Engineer: The target is a methyltransferase, or one domain of it: MIEINKIYNESCLETLSRIPDNSIDLVITSPPYNMNLRIRNGKYCSRQIVKEFSTKYENFDDNIPIEEYYKFHFKVLKELLRTSNIIFYNIQIVTGSKRAIFKIIGELSDYLKDIIIWDKGYAQPAMAQNVLNRRTELILIFDAKDAISRQFKKANFKRGTLDDLWLIKRGKKITSSHSAVFPEELVKNIIENFSDEGDLIYDPFMGTGTTAYVAKLLNRNYLGSELTSRYYEVINKRLSELKCQISFY

The starting binder is a nanobody: DVQLVESGGGLVQPGGSLRLSCAASGRTFSDLAMGWFRQAPGKEREFIGAISGSGGLLYYALSEKGRFTISRDNSKNTLYLQMNSLRPEDTAVYYCAASLDPNRLILRYDYWGQGTLVTVSS

Where do they meet?

Analyst: Binder CDR2 pairs with the target's N-terminal backbone, while CDR3 reaches the target's Glu197 to Asp199 loop, Asn221 and C-terminal tail. Numbering is sequential along each chain. All structures and outcomes here are predicted rather than measured.

Engineer: Binder Tyr59 rests against target Ile4 and Asn5. Would you expect Tyr59His to help engagement?

Analyst: No, it should hinder it greatly. No reliable pose emerges, so contacts cannot explain why.

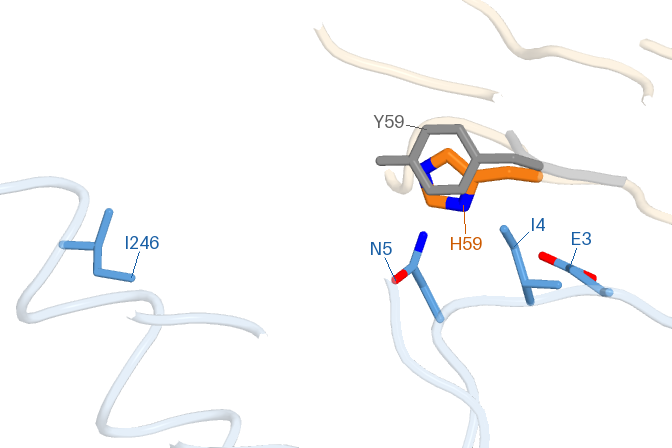
Tyr59His, old side chain gray and new orange, with target Glu3, Ile4 and Asn5 in blue. Throughout, dashed lines are the polar contacts of just the one model drawn; the text counts only contacts that most of the models share.

Engineer: Binder Arg104 forms a salt bridge with target Asp199. How does Tyr59His plus Arg104Lys affect the bound state?

Analyst: It is predicted to be stabilised, and this becomes the parent sequence. His59 hydrogen-bonds to target Asn5. Lys104 keeps the bridge, touches target Gly198 and hydrogen-bonds to the Glu197 backbone. Since Tyr59His alone fares badly, lysine appears to make the difference, perhaps fitting this acidic loop better.

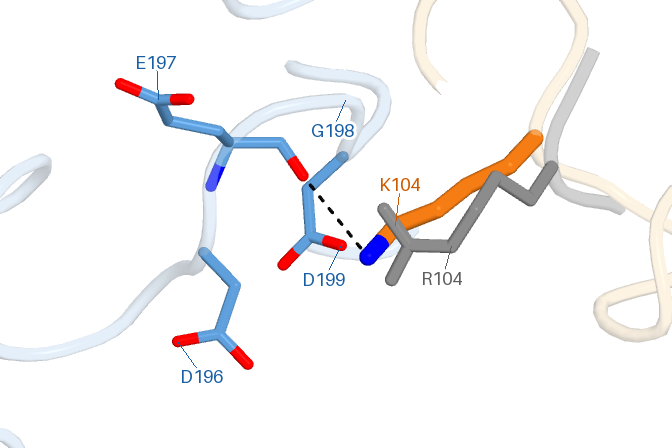
Arg104Lys beside target Glu197, Gly198 and Asp199.

Engineer: Binder Lys104 holds that loop, and Leu105 touches target Ile4. Suppose Lys104His and Leu105His were introduced?

Analyst: Predicted binding weakens. His105 gains a backbone hydrogen bond to target Asn221, but His104 only grazes the loop. Shorter and mostly neutral, histidine probably cannot replace lysine's salt bridge, though either edit could contribute.

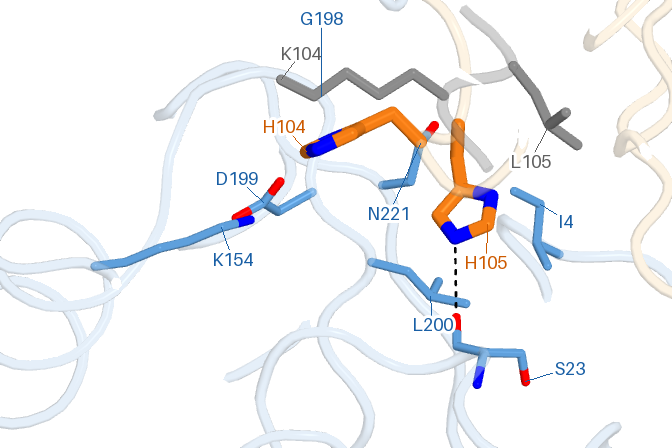
Lys104His and Leu105His with target Ile4, Asp199 and Asn221.

Engineer: Binder Ser99 has no lasting target contact, and Leu107 touches target Glu197. Does Ser99Asn with Leu107Phe impair binding?

Analyst: No, predicted binding improves greatly, and both edits carry forward. Phe107 covers target Glu197 and Gly198, while Asn99 still lacks a steady partner. Binder Ile106 and Tyr109 gain backbone hydrogen bonds to target Asn221 and Phe248 respectively, and binder Arg45 meets target Tyr249. The flat ring may seat CDR3 better, but Asn99 could also shape it.

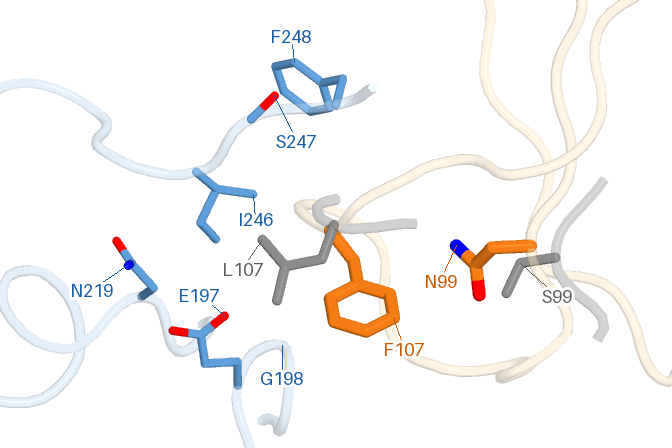
Ser99Asn and Leu107Phe with target Glu197, Gly198 and Phe248.

Engineer: Besides that backbone bond, binder Ile106 lies against target Ile246 and Phe248. Which binds more tightly, Ile106Lys or the parent sequence?

Analyst: The variant is predicted to, and becomes the parent sequence. Its contacts are unchanged, so they do not explain the gain. Lysine's hydrocarbon stem can evidently stand in for isoleucine.

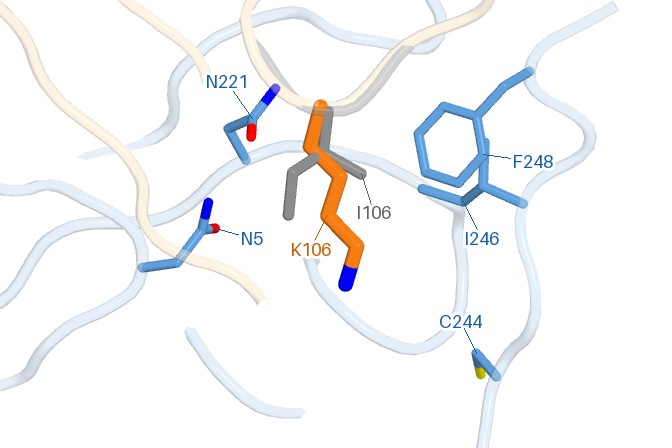
Ile106Lys with target Asn221, Ile246 and Phe248.

Engineer: Binder Gly55 brushes target Met1. Binder Leu58 leans on that methionine and pairs with the backbone of target Ile2 and Ile4. Should Gly55Asn with Leu58Lys help engagement?

Analyst: No, it is expected to hinder it severely, and no dependable pose remains. Losing glycine's flexibility or adding charge beside target Met1 might upset the pairing, but the edits cannot be separated.

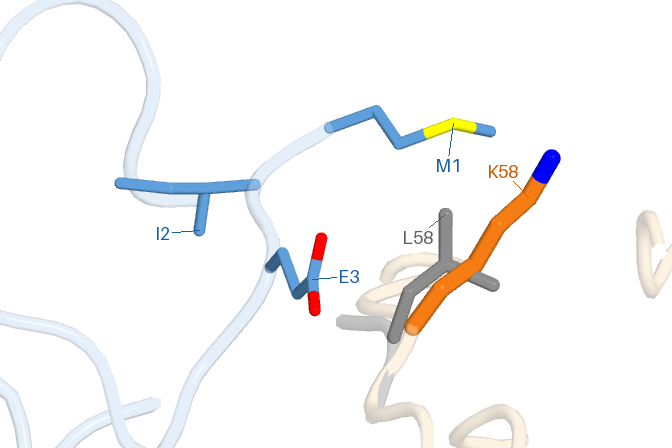
Leu58Lys overlaid on the parent sequence's pose, with target Met1, Ile2 and Glu3.

Engineer: Binder Tyr109 sits against target Phe248, their backbones hydrogen-bonded. How would you characterise the impact of Tyr109Val?

Analyst: The modelled complex is strongly destabilised. Val109 still touches target Phe248 but loses the bond, and binder Lys106 lets go of target Asn221 and Phe248. A small, beta-branched residue may misalign CDR3.

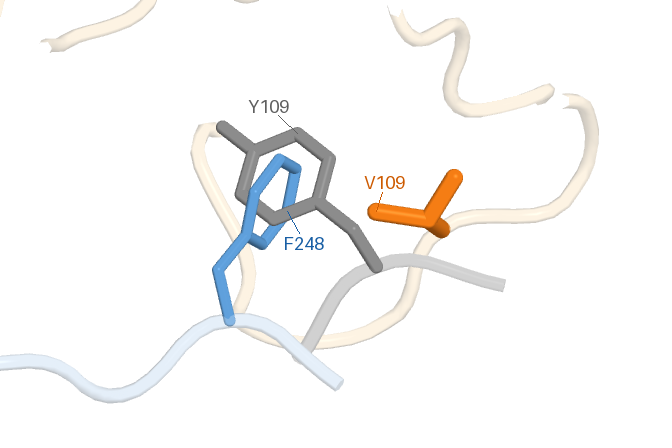
Tyr109Val beside target Phe248.

Engineer: Binder Lys104 contacts target Glu197, Gly198 and Asp199. What would happen with the reversion Lys104Arg?

Analyst: Binding is expected to weaken. Arginine keeps the salt bridge, but loses the bond to the target's Glu197 backbone and approaches target Lys154. Positive charge alone seems insufficient, and the longer side chain may meet repulsion.

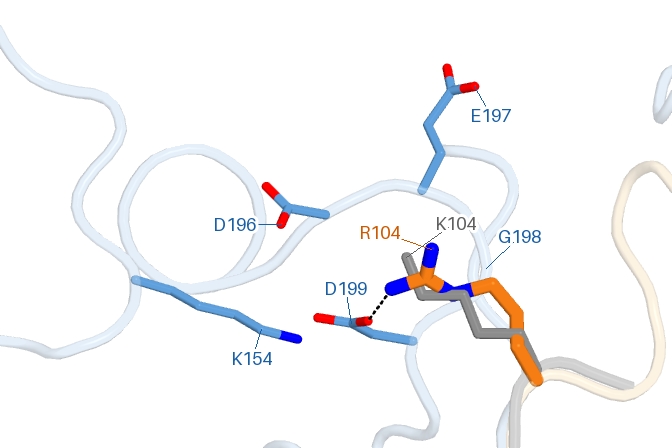
Lys104Arg with target Lys154, Glu197 and Asp199.

Engineer: Binder Phe107 covers target Glu197 and Gly198. Does Phe107Gly impair binding?

Analyst: Yes, predicted binding falls sharply. Gly107 merely skims the target's tail, and binder Arg108 loses target Phe248. The ring probably supplies both packing surface and support for neighbouring residues.

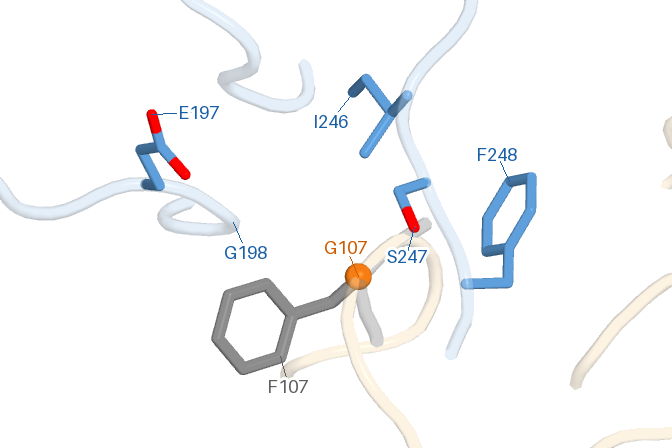
Phe107Gly with target Glu197, Gly198 and Phe248.

Engineer: Binder Lys106 contacts target Asn221, Ile246 and Phe248. Compare Lys106Gly with the parent sequence: which binds more tightly?

Analyst: The parent sequence does, by prediction. Gly106 hardly reaches target Ile246 and Phe248, and the backbone bond to target Asn221 passes to binder Leu105. Lost side-chain packing is the likely cost.

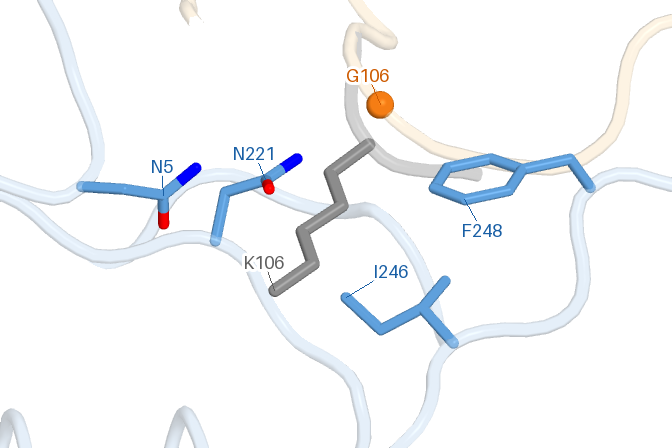
Lys106Gly with target Asn221, Ile246 and Phe248.

Engineer: Binder Gly55 grazes target Met1, and binder Tyr109 holds target Phe248. Would Gly55Ile with Tyr109Ile help?

Analyst: No, engagement is predicted to suffer greatly. Ile55 gains contact with target Pro20 and Ser23, but Ile109 loses the backbone bond to target Phe248, and binder Lys104 and Lys106 lose hydrogen bonds too. The resemblance to valine suggests beta-branching suits position 109 poorly, although Gly55Ile may contribute.

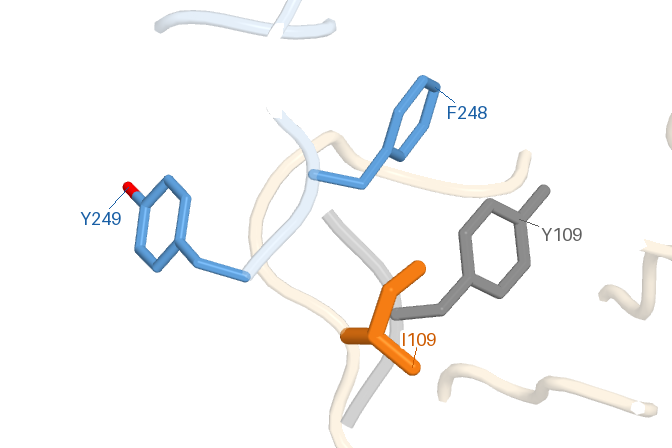
Tyr109Ile beside target Phe248 and Tyr249.

Engineer: Binder Leu58 lies along the target's N-terminus, and Phe107 on its acidic loop. What do Leu58Ile and Phe107Tyr do to the bound state?

Analyst: It looks essentially unaltered in the prediction, so the parent sequence stays. Ile58 keeps the backbone pairing and target Met1 contact, adding Glu3, while Tyr107 covers the same loop residues. Both edits seem to preserve the relevant chemistry.

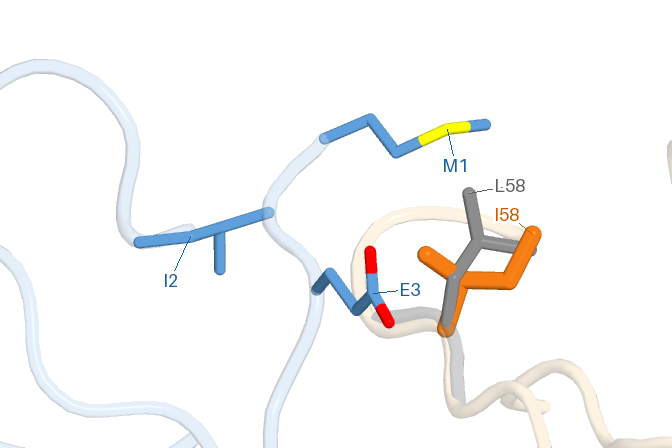
Leu58Ile with target Met1, Ile2 and Glu3.

Engineer: Suppose Leu58Ile came instead with Lys106Ala, replacing the side chain against target Ile246 and Phe248?

Analyst: Computed binding weakens. Ile58 behaves as before, but Ala106 only brushes those residues and loses the backbone bond to target Asn221. Alanine is the likelier cause, apparently too short, like glycine.

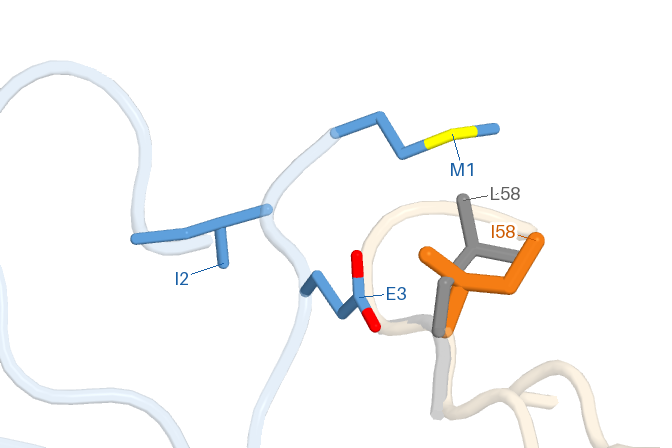
Leu58Ile beside target Met1, Ile2 and Glu3.

Engineer: Binder Lys104 holds the target's acidic loop, and Lys106 its Asn221 and tail. Do Lys104Arg and Lys106Gly together impair binding?

Analyst: Yes, predicted binding is impaired, as with each alone. Arg104 again nears target Lys154, Gly106 just grazes target Ser247, and binder Tyr109 loses its backbone bond to target Phe248. Repulsion and lost packing plausibly both contribute.

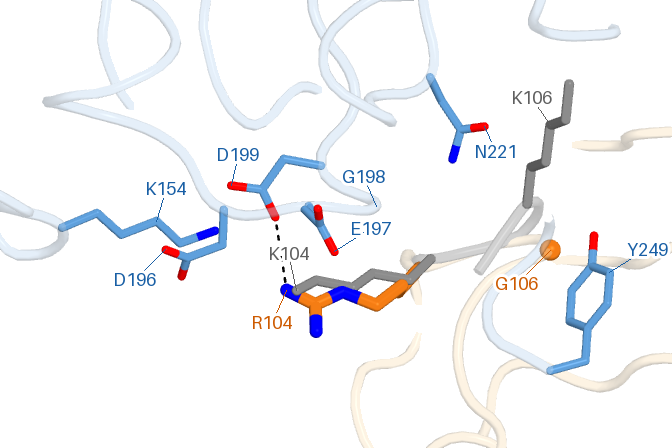
Lys104Arg and Lys106Gly with target Lys154, Asp199 and Asn221.

Engineer: Which design is best overall?

Analyst: The one carrying Tyr59His, Ser99Asn, Arg104Lys, Ile106Lys and Leu107Phe. It is predicted to bind far better than the start, with a confidently modelled interface: DVQLVESGGGLVQPGGSLRLSCAASGRTFSDLAMGWFRQAPGKEREFIGAISGSGGLLHYALSEKGRFTISRDNSKNTLYLQMNSLRPEDTAVYYCAANLDPNKLKFRYDYWGQGTLVTVSS

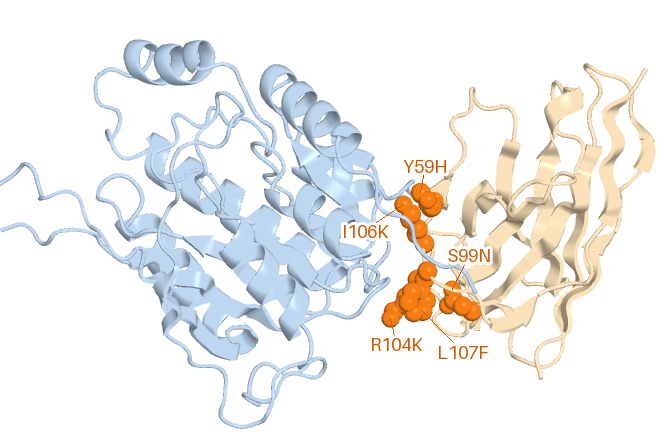
The final complex, target pale blue and binder pale orange, with changed side chains as orange spheres.

Engineer: What does this target want from a binder?

Analyst: The predictions favour backbone pairing at both ends of the target: binder Gly56 and Leu58 at its N-terminus, and binder Tyr109 at its Phe248. Binder Leu57 and Leu105 add hydrophobic contact with target Ile4, while framework Phe37, Arg45, Phe47 and Trp112 meet the tail.

For binder side chains, they favour lysine at 104 for the acidic loop, a long residue at 106 with lysine ahead of isoleucine, an aromatic ring at 107 and tyrosine at 109. Leucine or isoleucine seems to suit 58, and His59 fares best alongside Lys104.

They disfavour arginine at 104, glycine at 106 or 107, and valine at 109. Less certainly, because the evidence comes from paired edits, they also argue against histidines at 104 and 105, alanine at 106, isoleucine at 109, lysine at 58 and replacing Gly55.